# Fitting a helical minibinder to a NudC domain protein

How can one small protein satisfy both an oily surface and the charges beside it? This site, on nudC domain-containing protein 2-like from Homosclerophorida, mixes aromatic and aliphatic side chains with lysines, histidines and exposed backbone. A binder has to cover the nonpolar parts without stranding the polar groups.

Target sequence: MTHFDEKAGIVQATTPWGSWSQTMDEIVIEVNVEDGTRGRDVTCDIKPSQITLNVKGKTILKGELFRTVIADDSVWTIEDQRLVRLTLVKSSRHVKTCWEALLKDQYALDAITLQNMQKKMALEKYQRQHPGFDFSGADVTGNYVDGGAPDDY

Starting binder, 84 residues: SIAEEKAILRKEYEAAKEKIEELIERFKEKGFAEEFVEEVEDDLLAFLTAVEIMLGTNTPISEIKYALKLGEELFEKLEEIENQ

Structure prediction before any mutation:
Amino acid sequence: MTHFDEKAGIVQATTPWGSWSQTMDEIVIEVNVEDGTRGRDVTCDIKPSQITLNVKGKTILKGELFRTVIADDSVWTIEDQRLVRLTLVKSSRHVKTCWEALLKDQYALDAITLQNMQKKMALEKYQRQHPGFDFSGADVTGNYVDGGAPDDY
Amino acid sequence: SIAEEKAILRKEYEAAKEKIEELIERFKEKGFAEEFVEEVEDDLLAFLTAVEIMLGTNTPISEIKYALKLGEELFEKLEEIENQ
Repeated sequence: MTHFDEKAGIVQATTPWGSWSQTMDEIVIEVNVEDGTRGRDVTCDIKPSQITLNVKGKTILKGELFRTVIADDSVWTIEDQRLVRLTLVKSSRHVKTCWEALLKDQYALDAITLQNMQKKMALEKYQRQHPGFDFSGADVTGNYVDGGAPDDY
Repeated sequence: SIAEEKAILRKEYEAAKEKIEELIERFKEKGFAEEFVEEVEDDLLAFLTAVEIMLGTNTPISEIKYALKLGEELFEKLEEIENQ
């Protein structure tokens, strides 16, 4: 079941350790960690098709990535000593190469979340091609039925 | 009504989609480079997705019409390339 985030323009997939999301260019992984966690407590190995993340000796995330990333441009940080954020730079930046899961065998998106991520990525691409166009009325996460908003315009 | 106007625009969207899909097949039949065809397909996916979202949300009718006009302009540009 997709968990919808109230933050505008961000579609996130919830996991036991936090969440992940994607844009046209990046995969963002956010891991909740024990308060006071420092960089020395984190071991993160990002390879083009493989990722391993350990925090305080515990493996949080390990496996083959769903699609490839540019490891040299990918980074991780620790935020507010409570959040480890990984930013993976996608090798392929097309709507059709949207990640359907975080790893090949784990953290697959449900159909609604995948559709919402694909829609957001398509809007990003379309807006880049047509920068004067205003998407302010579009809400990819707030309306799940076919008709859109009530007809009170 | 807005619902009636959106129904009309959905028909225009479906017609544009069909024309664009046929054009892509012609590019493939004429042997255009695979990379070019893939970029055209991705651009068209972005266009189709954007309009479908607008039709399914509270997007103003004028913005949906403008988006469809942009799609028509994309189609015309692609036809010019096909006719070289």

All structures and outcomes here come from a predictive model, so real binding may differ. Each round mutates the baseline, the best design so far. Mutated residues belong to the binder, and the partners they touch belong to the target.

## Round 1

What does D42N do alongside a bulkier residue 67? The mutations are D42→N + A67→W. In helix 2, D42 forms a salt bridge with K125 and hydrogen bonds to the backbone of V95 and K96. A67, in helix 3, touches Y126 and F133.

Result: The pair is predicted to impair binding, and no reliable pose emerges. Lost charge or tryptophan's bulk could be responsible.

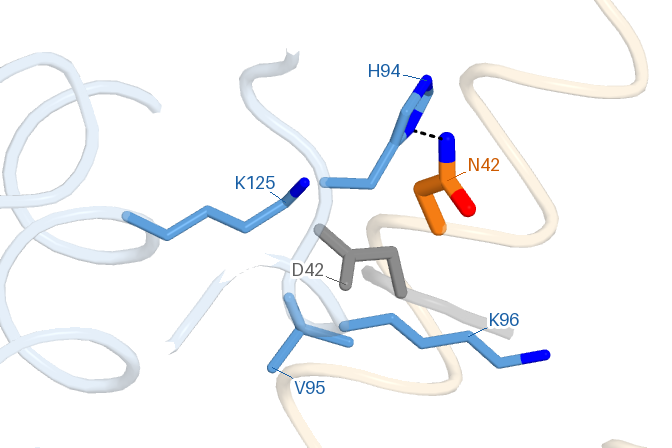
D42→N beside H94, V95, K96 and K125, with the old side chain gray, the new one orange and target residues blue. Here and below, any dashes link polar atoms that lie close in one sampled model; some don't hold up in repeat predictions, and the text doesn't count them.

## Round 2

How does the design respond to D43→L + N58→D? D43 pairs with K125 and hydrogen bonds to Q129, while loop residue N58 hydrogen bonds to Y153.

Result: This is a poorer predicted binder, with an uncertain placement. Leucine cannot make the polar bonds of D43, which may matter.

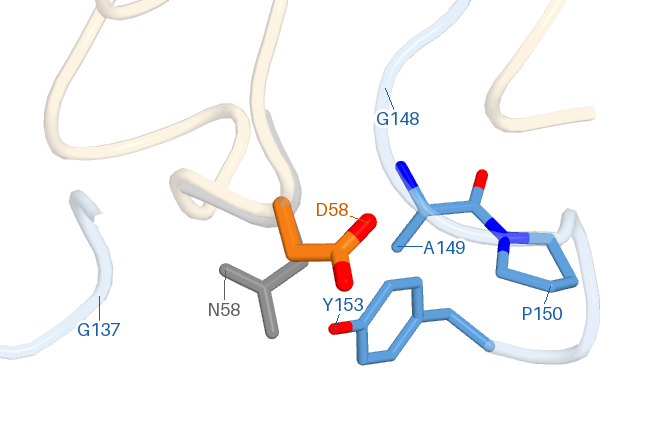
N58→D near A149, P150 and Y153, overlaid on the earlier pose.

## Round 3

What follows from D43→V + A46→P + T49→V, all in helix 2? D43 holds K125 and Q129, A46 rests on A122 and K125, and T49 meets K119 and A122.

Result: The set is predicted to impair binding, leaving the pose unresolved. Proline is a suspect because it interrupts helical hydrogen bonding.

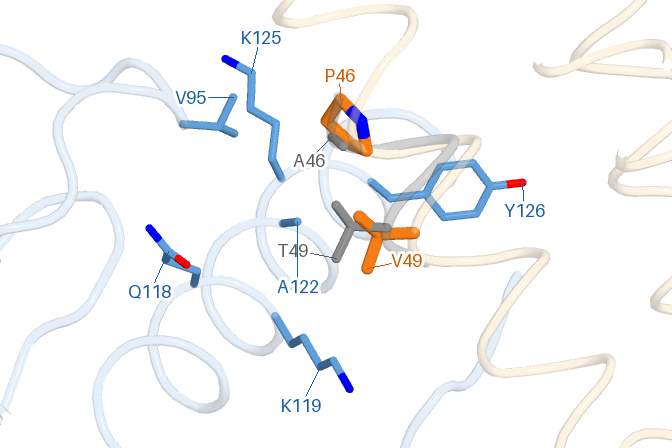
A46→P + T49→V near K119, A122, K125 and Y126.

## Round 4

Where does I2→V + D42→E + A50→R lead? I2, in helix 1, grazes D151. D42 binds K125 and the neighbouring loop, and A50 lies against Y126 and F135.

Result: The variant is a poorer predicted binder and has no dependable pose. Glutamate keeps the charge, whereas arginine may be too large for alanine's aromatic niche.

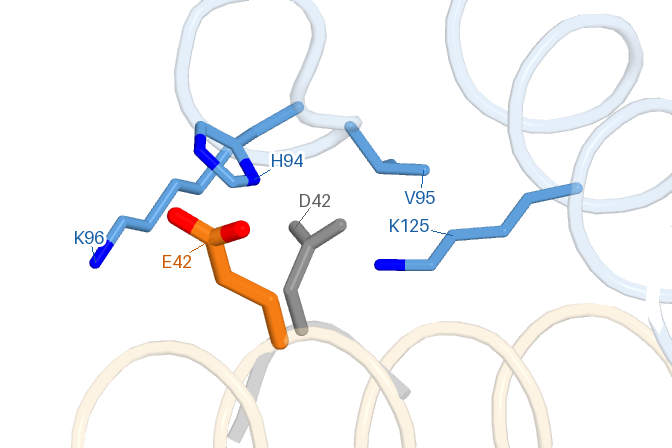
D42→E beside H94, V95, K96 and K125, overlaid on the earlier pose.

## Round 5

What about I53→M + E63→D + A67→T? I53, in helix 2, touches K119 and L123. In helix 3, E63 lies on F133 near the like-charged D134, and A67 meets Y126 and F133.

Result: Predicted binding is essentially unchanged, so the baseline stays. M53 reaches L123, F135 and A138, but D63 only brushes F133 and T67 retains just Y126. Gains and losses may cancel.

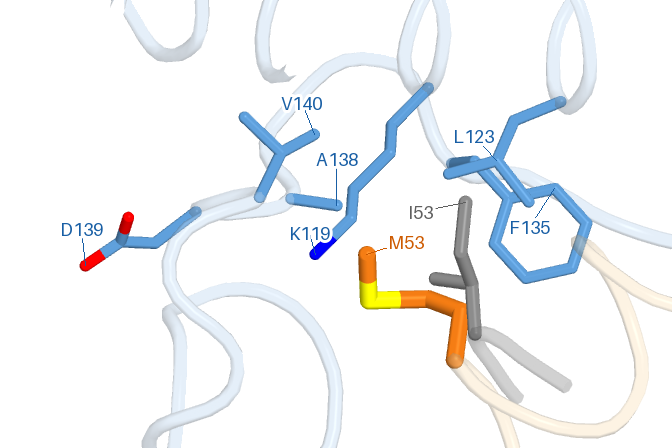
I53→M among K119, L123, F135 and A138.

## Round 6

How does I2→A + D42→Y + A46→Q fare? I2 skims D151, D42 pairs with K125, and A46 sits against A122 and K125.

Result: Together they are predicted to impair binding, and the model cannot place the binder with confidence. Tyrosine removes the salt bridge, and glutamine may crowd the target helix.

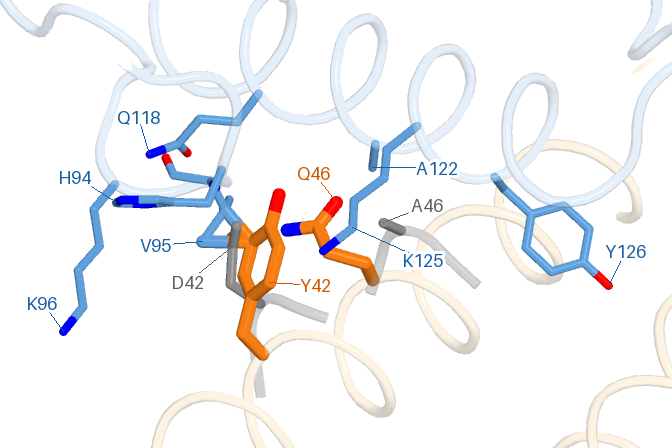
D42→Y + A46→Q near H94, V95, A122 and K125.

## Round 7

What does I2→F do alone? The isoleucine has only a glancing contact with D151.

Result: The mutation is predicted to improve binding, and F2 enters the baseline. It has no stable target partner, and the A50–F135, I53–K119 and E63–F133 contacts fade. The contacts do not explain the gain.

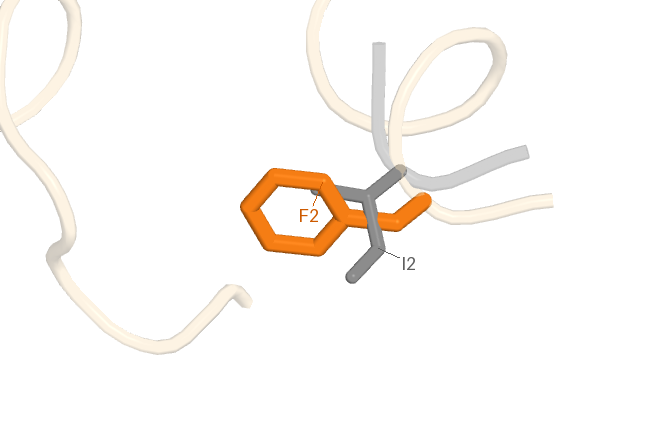
I2→F with the old binder overlaid on the new pose and no target residue close enough to draw.

## Round 8

What comes of L45→F + F47→Y + A50→K in helix 2? L45 grazes A122, while F47 and A50 both lean on Y126.

Result: This is a much poorer predicted binder, without a trustworthy pose. As in round 4, a long cation at 50 may fit badly, though neither round isolates it.

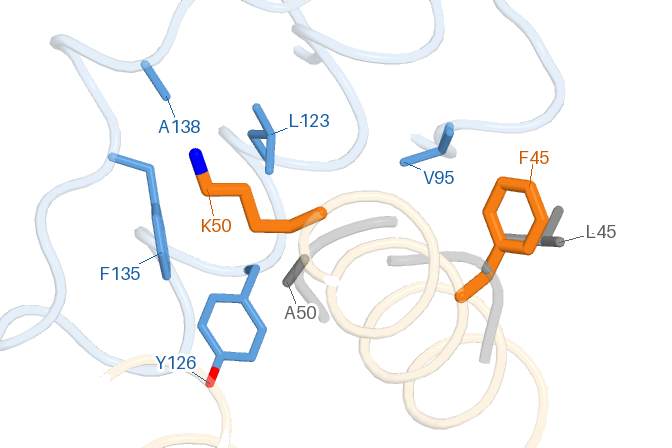
A50→K + L45→F near V95, L123, Y126 and F135.

## Round 9

How does A67→T behave by itself? In this baseline, the alanine rests against F133.

Result: It is predicted to impair binding severely, and the pose becomes uncertain. A branched, polar side chain may fit poorly here. Yet round 5 includes T67 with no net loss, so the cost seems to depend on the surrounding sequence.

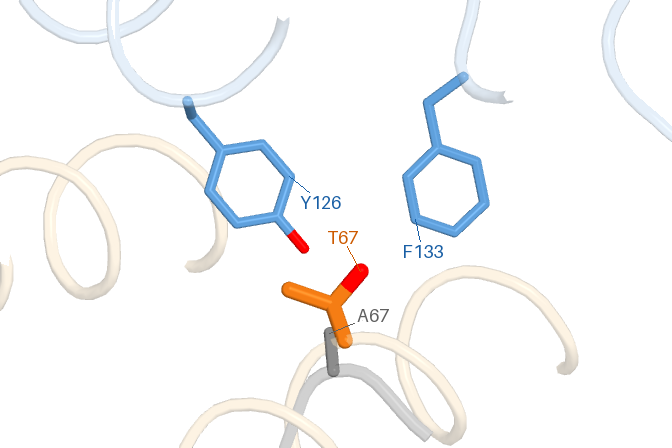
A67→T beside Y126 and F133.

## Round 10

What happens with I53→Y + E63→M? I53 now touches L123 and F135, and E63 only skims F133.

Result: The pair gives a far better predicted binder and becomes the baseline. Y53 spans L123, F135, A138 and Y144, M63 settles on F133, and A50 regains F135. Fuller nonpolar coverage is a likely reason, perhaps helped by removing an acid near D134. The two mutations share the credit.

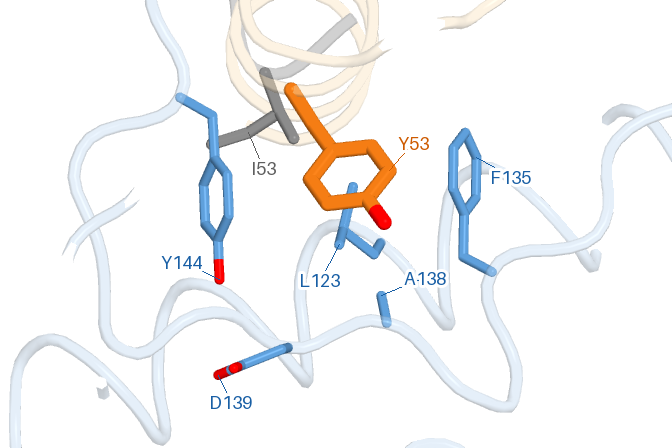
I53→Y among L123, F135, A138 and Y144, with the old binder overlaid on the new pose.

## Round 11

How does this baseline take D42→E + E52→N + A67→Y? D42 binds K125 and the loop backbone, E52 in helix 2 has no regular partner, and A67 touches F133.

Result: The trio is predicted to impair binding greatly, with no convincing pose. A large ring at 67 may collide with F133, echoing round 1.

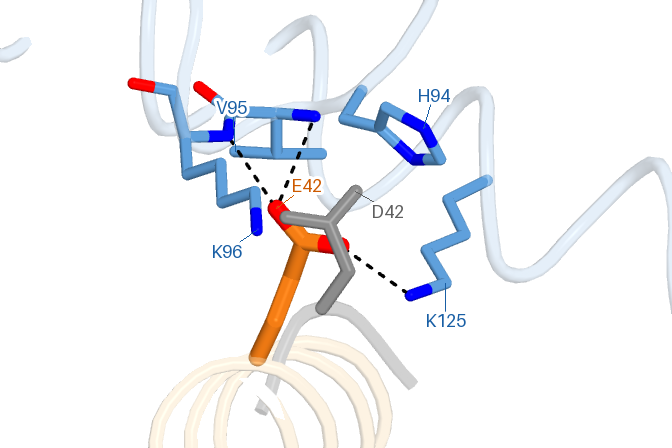
D42→E beside H94, V95, K96 and K125.

## Round 12

What is the effect of N58→D alone? This loop asparagine no longer has a lasting target contact.

Result: Predicted binding stays about level, and the baseline keeps N58. The aspartate also finds no steady partner, which probably explains the indifference.

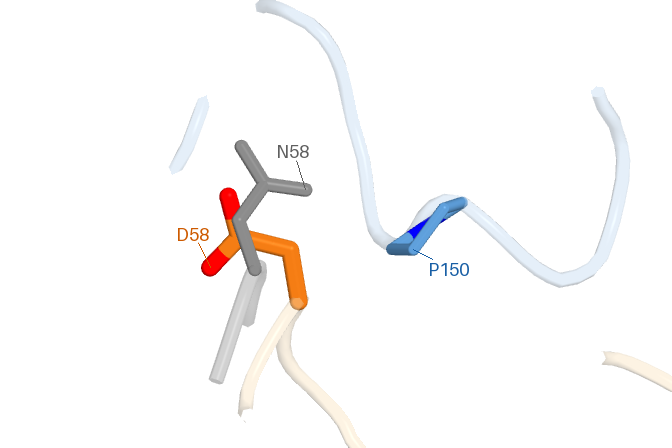
N58→D near P150.

## Round 13

What do we get from L45→I + A46→I + G56→E? L45 touches V95, A46 meets K125 and Y126, and G56, in helix 2, brushes Y144 and V145.

Result: The variant is a poorer predicted binder. I45 keeps V95 and I46 adds A122, but E56 has no stable partner. D42 loses its packing against V95 and K125 and its hydrogen bond to K96, so the added bulk may displace it.

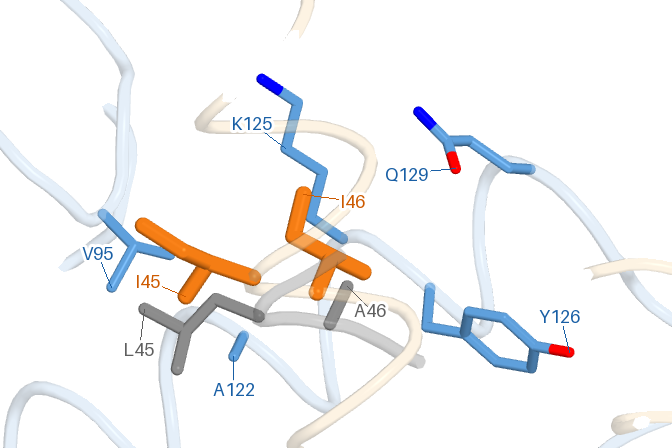
A46→I + L45→I near V95, A122, K125 and Y126.

## Round 14

How does E39→L + A46→Y + E52→K compare? E39, in helix 2, hydrogen bonds to H94. A46 lies on K125 and Y126, and E52 lacks a steady partner.

Result: These mutations are predicted to impair binding sharply, and no clear pose remains. Tyrosine may overfill position 46, while leucine gives up the hydrogen bond.

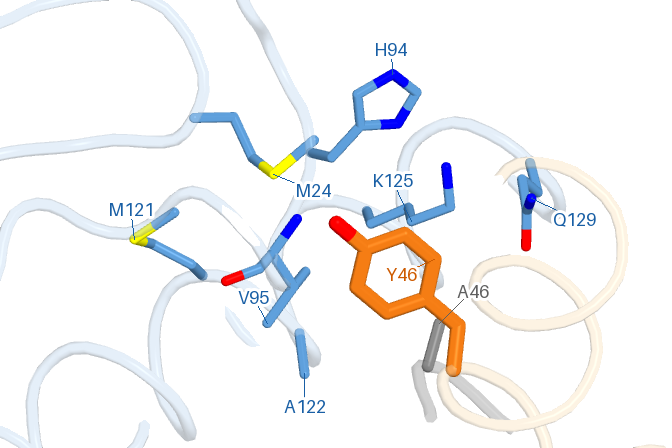
A46→Y near V95, A122 and K125, overlaid on the earlier pose.

## Round 15

What does A46→M + F47→L + A67→V bring? A46 and F47 both touch Y126, A46 also meets K125, and A67 rests on F133.

Result: This is a much poorer predicted binder whose placement is doubtful. All three replacements are nonpolar, suggesting that shape matters as well as hydrophobicity.

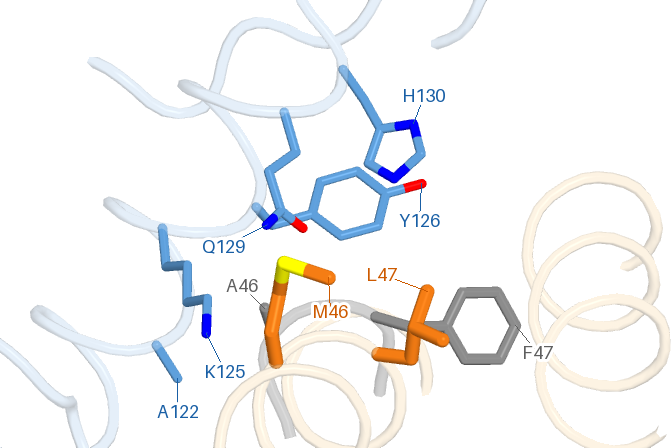
A46→M + F47→L near A122, K125, Y126 and H130.

## Round 16

What should we expect of K6→Y + T49→D + G56→V? K6, in helix 1, forms a salt bridge with D146. T49 lies against K119, A122 and L123, and G56 grazes Y144 and V145.

Result: The set is predicted to impair binding heavily and yields no secure pose. Losing the salt bridge or burying an acid beside L123 could each be costly.

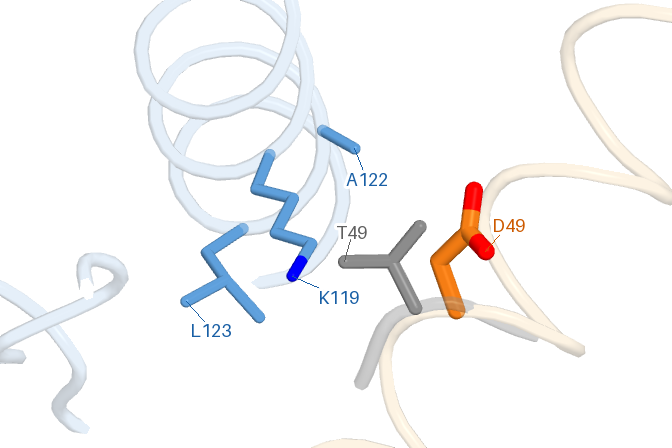
T49→D beside K119, A122 and L123, overlaid on the earlier pose.

## Round 17

How does D42→E + A46→V + N58→D turn out? D42 binds K125 and the loop backbone, A46 touches K125 and Y126, and N58 has no regular partner.

Result: This is a better predicted binder, and all three mutations carry forward. E42 preserves the aspartate's interactions, V46 adds A122, and D58 brushes A149. The gain comes despite losing the D43–K125 salt bridge and the L45–V95 and F47–Y126 contacts.

Since D58 alone changes little, E42, V46 or their combination probably accounts for it. Glutamate's reach may accommodate valine's modest bulk, and the losses in rounds 4 and 11 may stem from the accompanying mutations.

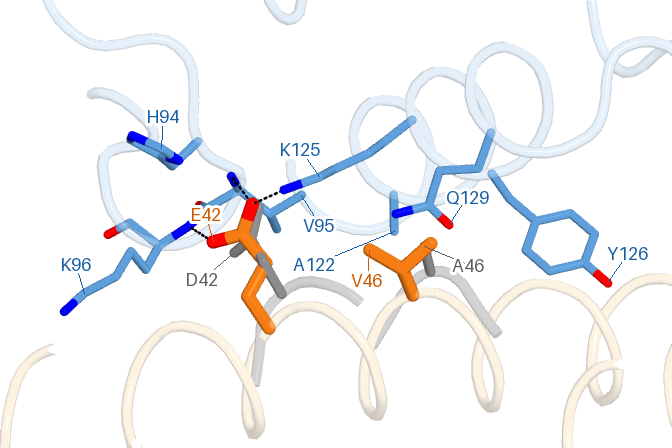
D42→E + A46→V near V95, K96, A122, K125 and Y126.

## Round 18

What do E42→Q + M54→L do? E42 pairs with K125 and hydrogen bonds to the V95 and K96 backbone. M54, in helix 2, covers F133 and F135.

Result: The pair is predicted to impair binding greatly. Q42 merely skims H94, V95 and K96, while L54 keeps both rings and A50 loses F135. The missing charge is the likelier cause, consistent with rounds 1 and 6.

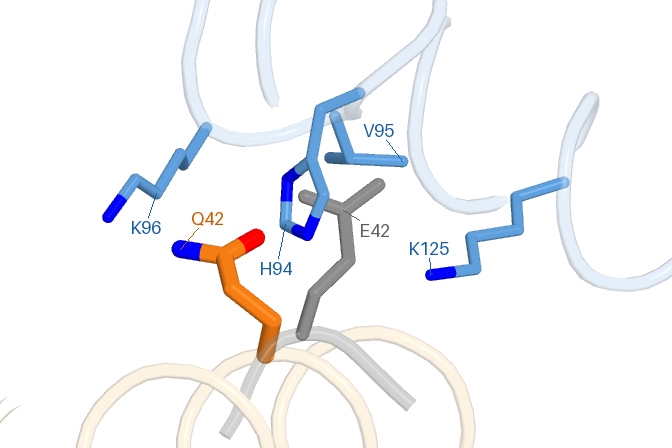
E42→Q beside H94, V95, K96 and K125.

## Round 19

What changes with E38→Y + T57→H? E38, in helix 2, forms a salt bridge with K96, and loop residue T57 touches Y144.

Result: Predicted binding is much the same, so neither mutation is kept. Y38 lies against H94 and K96, E41 takes over the salt bridge, and H57 loses Y144. These exchanges may balance out.

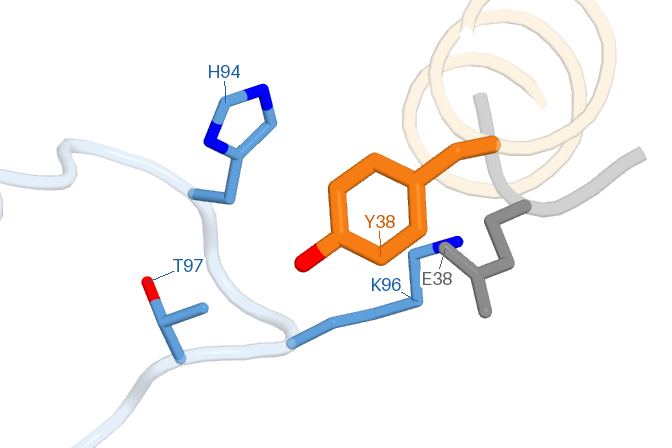
E38→Y near H94, K96 and T97.

## What this target wants

The best design comes from round 17 and carries I2→F + D42→E + A46→V + I53→Y + N58→D + E63→M. It is a far better predicted binder than the start, with a confidently modelled interface.

Final binder: SFAEEKAILRKEYEAAKEKIEELIERFKEKGFAEEFVEEVEEDLLVFLTAVEYMLGTDTPISMIKYALKLGEELFEKLEEIENQ

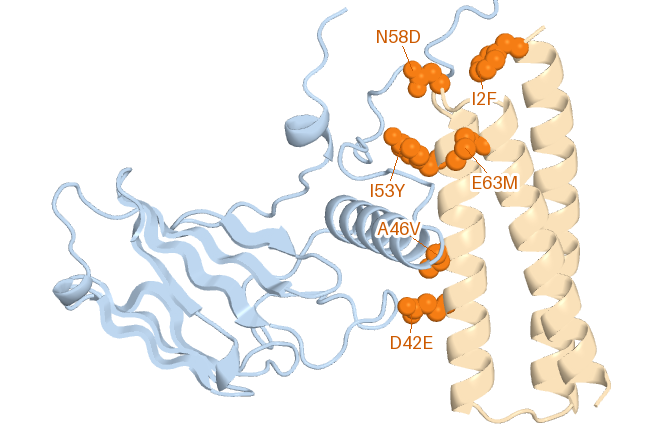
The final complex, with the target pale blue, the binder pale orange and side chains that differ from the start as orange spheres.

The predictions favor an acid at binder position 42, bridging the target's K125 and loop backbone. Further polar links join the binder's K6, E38 and D43 to the target's D146, K96 and Q129.

They also favor broad nonpolar coverage, with binder Y53 over the target's L123 and F135, and binder M54, M63, Y66 and L70 around its F133. Compact side chains suit the positions between: valine or alanine at 46, threonine at 49, and alanine at 50 and 67. Phenylalanine at 2 helps for reasons the contacts leave open.

The changes to avoid are a neutral residue at 42, proline or large side chains at 46, charges at 49 or 50, and bulk at 67. Most of these appear only in combinations, so each warning is an inference from the predictions.